# Shaping a nanobody against a Sulfolobaceae DUF3303 protein

The nanobody studied here covered a largely helical surface on a DUF3303 domain-containing protein from Sulfolobaceae. Two helices and their adjoining loops presented a hydrophobic patch bordered by polar and charged side chains. All structures and binding effects described below were computed, and none was measured.

Target sequence: MKVIVIHQWEDNQKDAVNNFFTQLIDMTKQKKLPKGMKLEKISIANDSKIAICEWDVDNLDLLMQAAKQFNISWKITPIVPQTLYEHKSFF

Starting nanobody: EVQLVESGGGLVQAGGSLRLSCAASGSTFGIYSMGWYRQAPGKQRVVVASITIFGDTDYSNSVKGRFTISRDNAKNTVYLQMNSLKPEDTAVYYCWLETVRNRDYWGQGTQVTVSS

Co-folded model of the target and the binder:
Amino acid sequence: MKVIVIHQWEDNQKDAVNNFFTQLIDMTKQKKLPKGMKLEKISIANDSKIAICEWDVDNLDLLMQAAKQFNISWKITPIVPQTLYEHKSFF
Amino acid sequence: EVQLVESGGGLVQAGGSLRLSCAASGSTFGIYSMGWYRQAPGKQRVVVASITIFGDTDYSNSVKGRFTISRDNAKNTVYLQMNSLKPEDTAVYYCWLETVRNRDYWGQGTQVTVSS
């Protein structure tokens, strides 16, 4: 299932956020994420202090239990999206 | 650098219990696995138990069912509950951790002695 996780932080949390995303990217590259979790994309807007993670996971509980292990001190918001519109290109 | 501080070793009679603790401090960024190795006199250092940041555990066959590894990620601390201790469990127990980038760190070791 697709899950979007929104991260929102304050200026005093920037180093912790950067360390978390570095660790998450490293775990993805080293294939050290739990079975049934795939990180597909991280988008970050540093000026707005927001990041968006796109996940493919077996279930939401698996993702949330894994997230608890990282001692995240900033706001995280999980979203199970529904596609309202998607543009498809044909050639 | 990471420093590992072990505690809880000692002398115990066979059938008894001990709880080992190990806290990681310093540059604790990117800790992936924590665990315990042991070395008996004249033997090689061997794995006892390990636990990942996600709580996935692995045990050597010789301790399975008697030892329980657990971890507090907020404190960067790993625990080994050792029950039903046998004289064969007598060894120096080393705290160990591995980072996501496969760098290892070792504690100084704590002696566990199980008398008959």
């Amino acid at each position: 299932m697709k899950v979007i996780v929104i991260h929102q932080w304050e200026d005093n949390q920037k180093d912790a956020v950067n360390n978390f995303f570095t660790q998450l990217i490293d775990m993805t590259k080293q294939k050290k994420l739990p079975k049934g979790m795939k990180l597909e994309k991280i988008s970050i807007a540093n000026d707005s202090k927001i990041a968006i993670c796109e996940w493919d996971v077996d279930n939401l509980d698996l993702l949330m239990q894994a997230a608890k292990q990282f001692n995240i001190s900033w706001k995280i918001t999980p979203i199970v999206p529904q596609t309202l519109y998607e543009h498809k290109s044909f050639f | 650098e990471v420093q590992l501080v072990e505690s809880g070793g000692g002398l115990v009679q066979a059938g008894g219990s001990l709880r080992l603790s190990c806290a990681a401090s310093g540059s604790t960024f990117g800790i992936y696995s924590m665990g315990w190795y042991r070395q008996a006199p004249g033997k090689q250092r061997v794995v006892v138990a390990s636990i990942t940041i996600f709580g996935d555990t692995d045990y050597s066959n010789s301790v399975k069912g008697r030892f329980t590894i657990s971890r507090d990620n907020a404190k960067n601390t790993v625990y080994l509950q050792m029950n039903s201790l046998k004289p064969e469990d007598t060894a120096v127990y080393y705290c160990w951790l591995e980072t996501v980038r496969n760098r290892d760190y070792w504690g100084q070791g704590t002696q566990v002695t199980v008398s008959s």

Residues are numbered sequentially along each chain, without an antibody numbering scheme.

In the starting binder, Phe29 of CDR1 lay against target Asn19, Thr22 and Gln23, and Tyr32 against target Met27 and Lys32. In CDR2, Ile53 met target Gln69 and Phe70, while Phe54 covered target Met27, Leu33, Pro34, Ala66 and Phe70. In CDR3, Val100 rested on target Asp26 and Met27, Arg101 formed a salt bridge with Asp26, and Asn102 hydrogen-bonded to target Lys32. Framework Asn73 bonded to target Gln69 and Asn71.

Each trial was built on and compared with the best design so far, called the parent.

## Trial 1

Changing Phe29 to Trp, Thr52 to Glu and Val100 to Ile reduced predicted binding. Trp29 kept target Asn19 but lost Thr22 and Gln23, whereas the longer Ile100 added target Gln23 and Gln30. Position 52 in CDR2 made no steady contact as either residue. The lost CDR1 packing may have outweighed the gain, although no substitution was isolated. The starting design remained the parent.

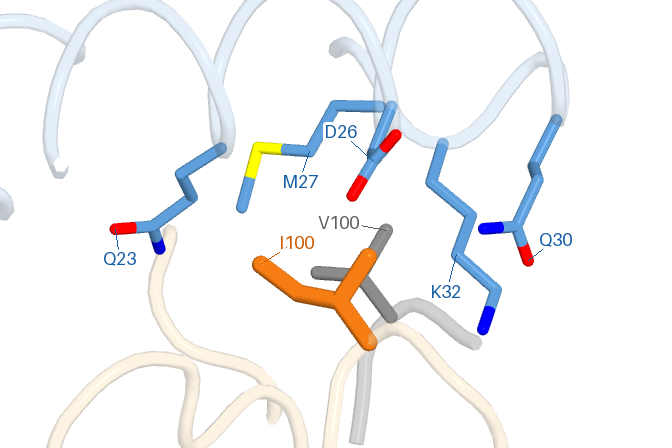
Binder Val100 to Ile beside target Gln23, Asp26, Met27, Gln30 and Lys32, with the old side chain gray, the new one orange and the target's residues blue. The close-ups each come from a single predicted structure, whose polar contacts are dashed; the text counts only contacts that most of the models share.

## Trial 2

With Phe29 to Trp, Ile53 to Phe and Val100 to Ile, the nanobody was expected to be a stronger binder. Phe53 kept target Gln69 and Phe70 and also reached Met27, while Ile100 added target Gln30. Binder Asn73 lost its bond to target Asn71.

A broad aromatic ring suits methionine and phenylalanine neighbors, so Phe53 plausibly helped. However, this variant also differed from trial 1 in keeping Thr52. All three substitutions were carried forward.

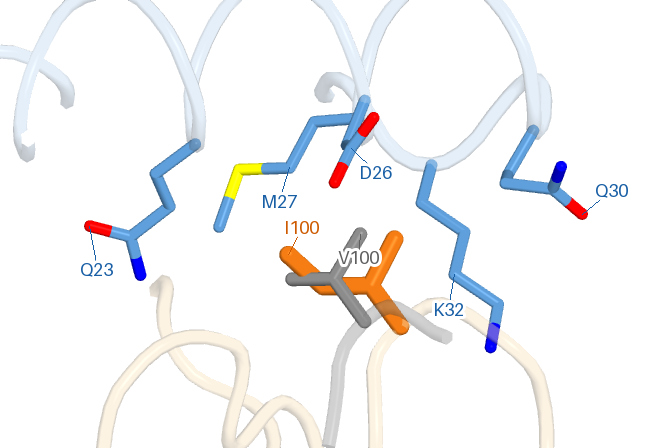
Binder Val100 to Ile with target Gln23, Asp26, Met27, Gln30 and Lys32.

## Trial 3

The combination of Trp29 to His, Phe54 to Thr and Asn102 to His was predicted to be severely damaging. No reliable complex emerged, so the new contacts were unknown. Small, polar threonine probably could not replace the ring that had covered the target's hydrophobic patch, though either histidine may have contributed. The parent was kept.

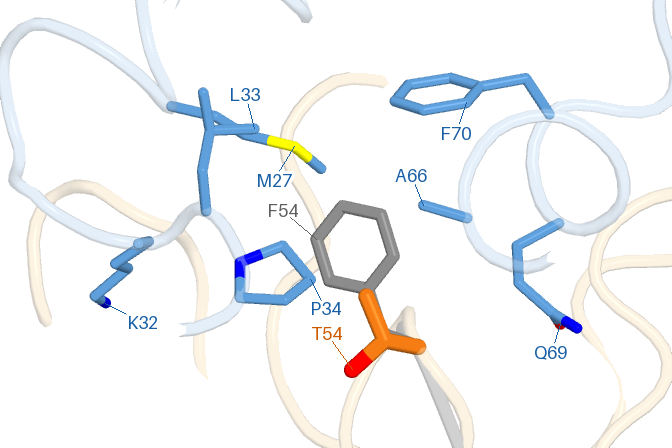
Binder Phe54 to Thr, laid onto the parent's pose, with target Met27, Leu33, Pro34, Ala66 and Phe70.

## Trial 4

Substituting Phe53 to Asp, Ile100 to Arg and Arg101 to Gln sharply reduced predicted binding. The binder could not be placed with confidence. Both hydrophobic residues that had touched target Met27 became charged, and charges are costly to bury. Glutamine also could not preserve the salt bridge to target Asp26. Any of these could explain the result, and none was retained.

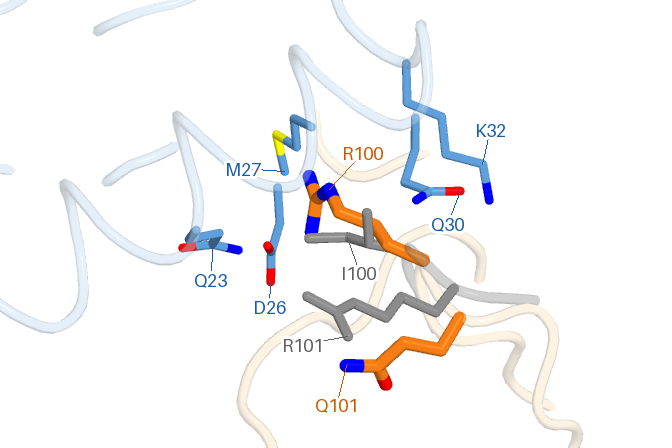
Binder Ile100 to Arg and Arg101 to Gln, laid onto the parent's pose, near target Asp26, Met27 and Gln30.

## Trial 5

Thr52 to Glu together with Arg101 to Lys was predicted to be advantageous. The contacts did not explain why: Glu52 had no steady partner, and Lys101 only grazed target Asp26, where arginine had formed a salt bridge. That bridge thus appeared dispensable, perhaps because exposed ion pairs compete with water. Both substitutions entered the parent.

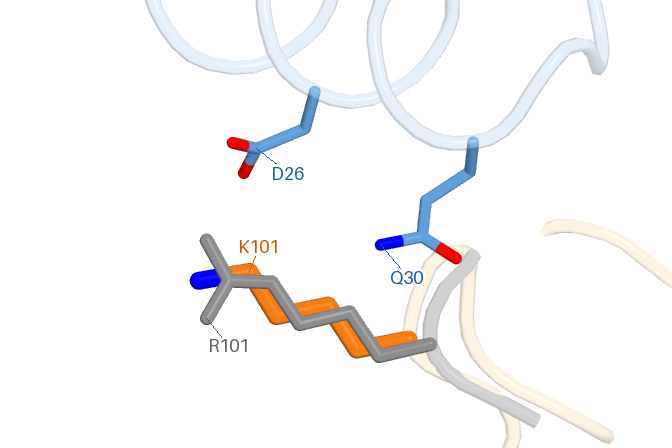
Binder Arg101 to Lys near target Asp26 and Gln30.

## Trial 6

The variant carrying Ile31 to Leu and Asn102 to Thr was expected to be a much weaker binder. In CDR1, position 31 lost its faint contact with target Gln23. Thr102 dropped the hydrogen bond to target Lys32, and the backbone of binder Ile100 lost its bond to that lysine too. A loosened CDR3 was a plausible cause, and the parent stood.

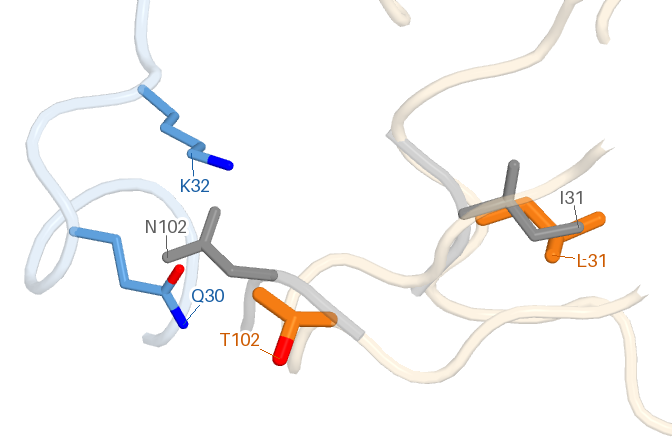
Binder Asn102 to Thr and Ile31 to Leu, with target Gln30 and Lys32.

## Trial 7

After Phe53 to Tyr, Ile100 to Leu and Lys101 to Arg, predicted binding was reduced. Tyr53 kept the ring's packing and added hydrogen bonds to target Gln23 and the Gln69 backbone. However, the backbone bond from position 100 moved from target Lys32 to Gln30, binder Asn102 let go of Lys32, and Arg101 only brushed target Thr22 and Asp26. The new bonds apparently did not compensate for the rearranged CDR3, and the variant was set aside.

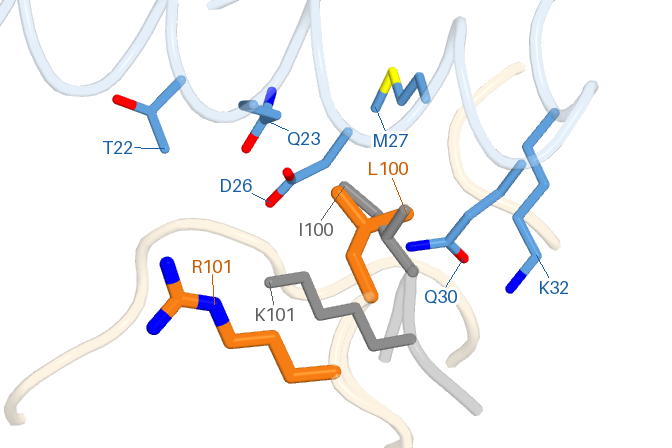
Binder Ile100 to Leu and Lys101 to Arg among target Thr22, Gln23, Asp26, Met27, Gln30 and Lys32.

## Trial 8

Predicted binding fell steeply with Ile31 to Phe, Phe53 to Ile and Lys101 to Arg. Ile53 touched only target Met27, giving up Gln69 and Phe70, and Phe31 found no steady partner. Arg101 restored the salt bridge to target Asp26 without rescuing the design. This suggested that the ring's reach across both helices mattered more than that ion pair. Nothing was carried forward.

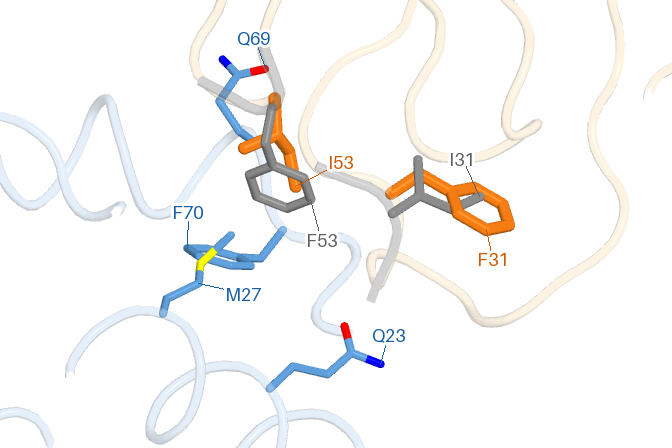
Binder Phe53 to Ile and Ile31 to Phe, with target Gln23, Met27, Gln69 and Phe70.

## Trial 9

Changing Trp29 to Asp, Ile31 to Thr and Tyr32 to Ser in CDR1 was predicted to be damaging. Asp29 left target Asn19 and lay marginally against Asp26, a like charge, while Thr31 just reached target Met27. Ser32 still touched target Lys32 but lost both the bond to its backbone and the contact with Met27. A new salt bridge from binder Glu98 to Lys32 seemingly could not offset the missing rings. The parent was unchanged.

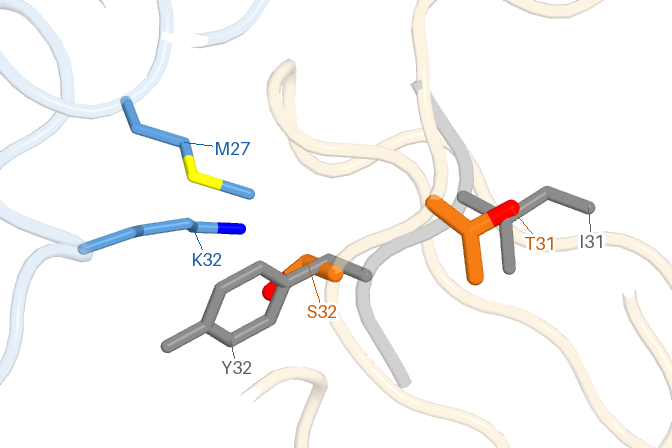
Binder Tyr32 to Ser and Ile31 to Thr beside target Met27 and Lys32.

## Trial 10

With Trp29 to Leu and Thr99 to Ala, a far weaker binder was expected. Leu29 still met target Asn19, but in CDR3, position 99 lost its backbone bond to target Lys32, and Ile100 came away from target Met27 and Gln30. Binder Tyr32 traded its bond to the Lys32 backbone for one to target Asp26, and binder Glu98 paired with Lys32.

Alanine has the same backbone groups as threonine, so these changes suggested a shifted loop, which either substitution might have caused. Neither was kept.

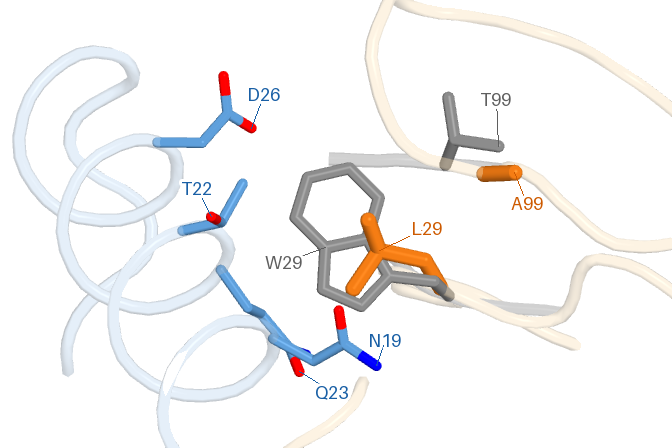
Binder Trp29 to Leu and Thr99 to Ala, with target Asn19, Thr22, Gln23 and Asp26.

## Trial 11

Tyr32 to Met, Phe54 to Arg and Asn102 to Phe greatly reduced predicted binding. No dependable binding geometry was found. Arginine presumably suited the hydrophobic patch poorly, and the other two side chains could not reproduce the parent's hydrogen bonds to target Lys32. The parent was retained.

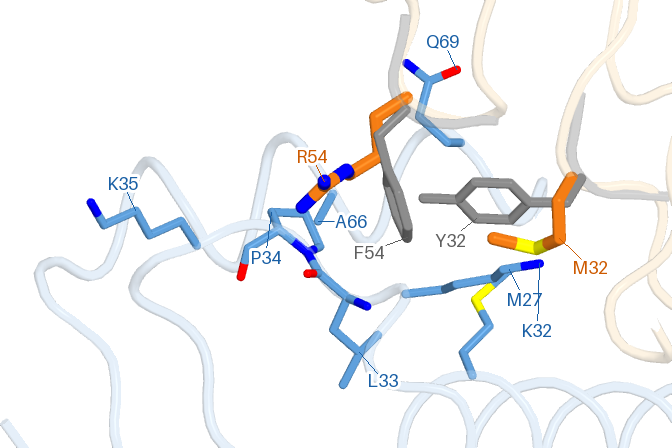
Binder Phe54 to Arg and Tyr32 to Met, laid onto the parent's pose, with target Met27, Lys32, Leu33 and Pro34.

## Trial 12

The pair Tyr32 to Phe and Asn102 to Asp was predicted to be tolerated, leaving binding about the same. Phe32 preserved the packing against target Met27 and Lys32 but, lacking a hydroxyl, lost the bond to the lysine's backbone. Asp102 turned a hydrogen bond with that lysine into a salt bridge. Loss and gain may have balanced, and the pair was not adopted in this trial.

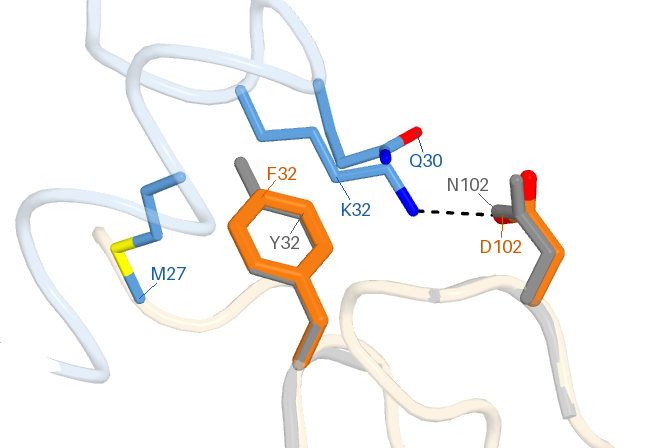
Binder Tyr32 to Phe and Asn102 to Asp near target Met27, Gln30 and Lys32.

## Trial 13

Introducing Ile31 to Asp, Phe53 to Val and Phe54 to Leu was predicted to be highly damaging. The complex was too uncertain for contacts to be read. Valine and leucine kept CDR2 greasy but offered less surface than the rings, suggesting that hydrophobicity alone was insufficient. The charge at position 31 was another possible cause. The parent stayed.

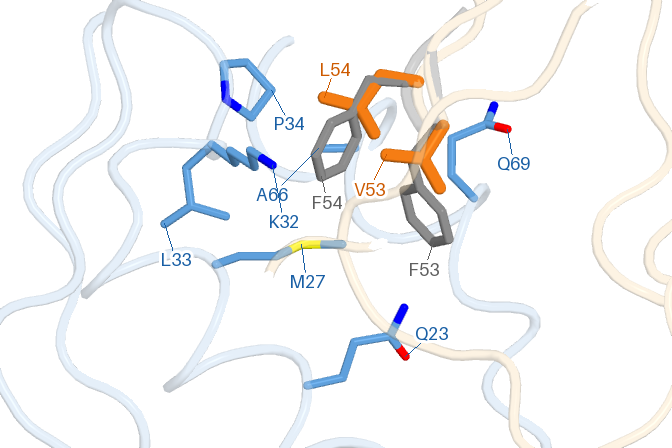
Binder Phe54 to Leu and Phe53 to Val, laid onto the parent's pose, with target Met27, Leu33, Pro34, Ala66 and Gln69.

## Trial 14

A nanobody bearing Trp29 to Asn, Phe53 to Tyr and Phe54 to Val was expected to be a much weaker binder. It adopted no convincing pose. Tyr53 had allowed a defined complex in trial 7, so suspicion fell more on the shrunken side chains at 29 and 54. The variant was dropped.

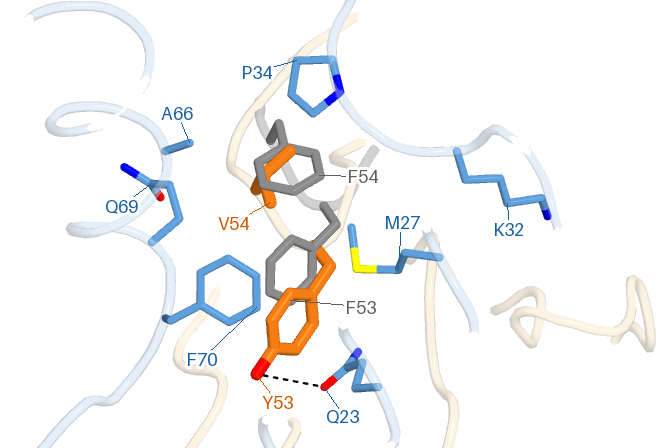
Binder Phe54 to Val and Phe53 to Tyr, with target Gln23, Met27, Pro34, Ala66, Gln69 and Phe70.

## Trial 15

When Trp29 to Ser, Phe53 to Tyr and Asn102 to Gln were combined, predicted binding was greatly reduced. Placement was unreliable even with binder Phe54 intact. Serine removed most of the bulk facing target Asn19, and the longer glutamine may have misaligned the bond to target Lys32. The parent was kept.

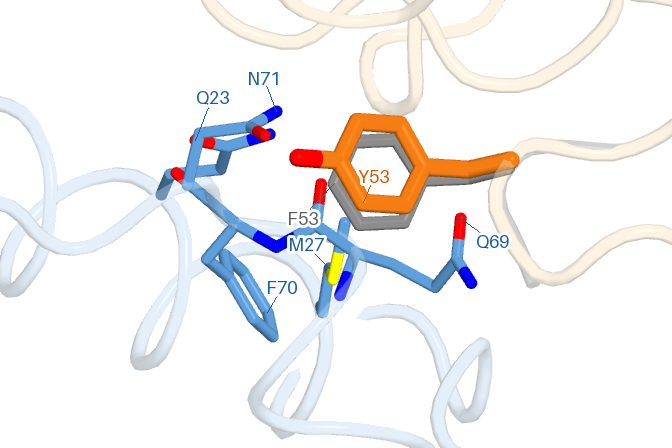
Binder Phe53 to Tyr, laid onto the parent's pose, near target Gln23, Met27, Gln69, Phe70 and Asn71.

## Trial 16

The set Trp29 to Leu, Phe54 to Ile and Lys101 to His was predicted to be very damaging. No trustworthy complex was obtained. Branched isoleucine probably covered the hydrophobic patch less fully than a flat ring, although Leu29 had also accompanied a large decline in trial 10. None of the substitutions was retained.

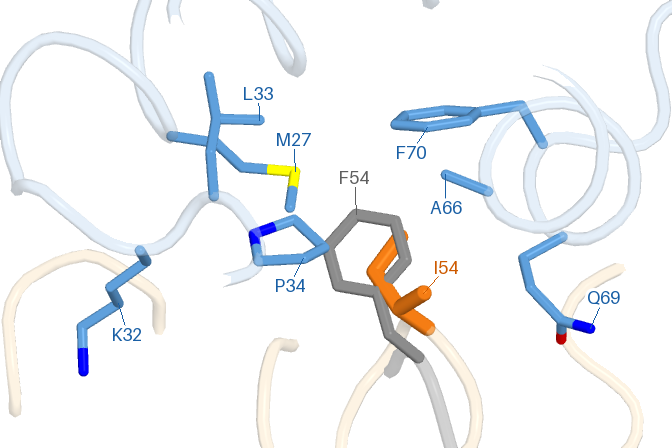
Binder Phe54 to Ile with target Met27, Leu33, Pro34, Ala66, Gln69 and Phe70.

## Trial 17

With Gly30 to Glu, Tyr32 to Phe and Asn102 to Asp, predicted binding was improved. Phe32 and Asp102 behaved as in trial 12, and binder Phe53 gained contact with target Gln23. Since trial 12 differed only at position 30, the improvement in this background could be traced to Glu30. It made no steady target contact, so its effect was probably indirect, perhaps through restricting CDR1 where glycine had allowed flexibility. All three substitutions were kept.

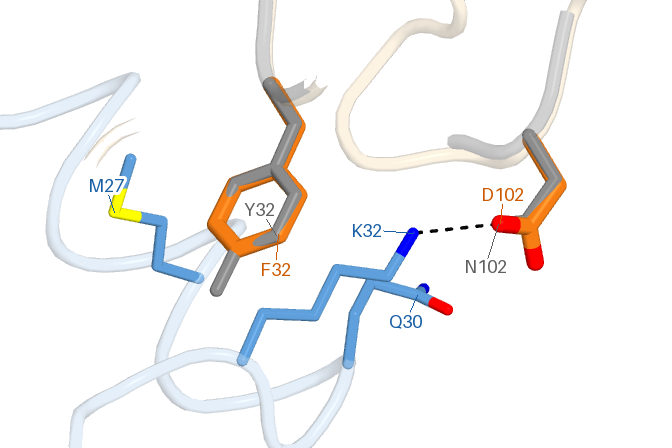
Binder Tyr32 to Phe and Asn102 to Asp with target Met27, Gln30 and Lys32.

## What the target wants from a binder

The best design came from trial 17. It carried Trp29, Glu30, Phe32, Glu52, Phe53, Ile100, Lys101 and Asp102, had a confidently modelled interface, and was expected to be a far stronger binder than the starting nanobody.

Final nanobody: EVQLVESGGGLVQAGGSLRLSCAASGSTWEIFSMGWYRQAPGKQRVVVASIEFFGDTDYSNSVKGRFTISRDNAKNTVYLQMNSLKPEDTAVYYCWLETIKDRDYWGQGTQVTVSS

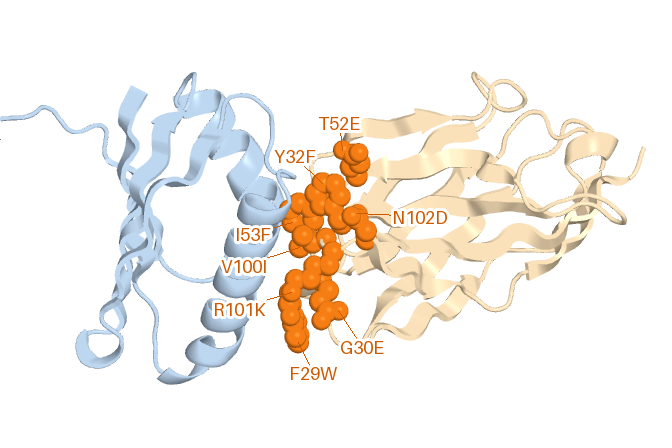
The whole final complex, with the target pale blue, the binder pale orange and side chains that differ from the start as orange spheres.

The predictions favored a hydrophobic cluster around target Met27, formed by binder Phe53, Phe54, Ile100 and an aromatic ring at position 32. Every variant that replaced Phe54 lost a defined pose, though each carried other substitutions. Binder Trp29 finally covered target Asn19, Thr22 and Gln23, while Asn73 hydrogen-bonded to target Gln69.

They also favored holding target Lys32 through the backbone of binder residue 100 and a short polar partner, Asn or Asp, at 102. The salt bridge to target Asp26 appeared optional, and glutamate was favored at binder position 30 despite making no steady contact.

The changes to avoid, by these predictions, were smaller or charged side chains in the hydrophobic cluster, loss of the ring at binder position 29, and substitutions that loosened CDR3 from target Lys32.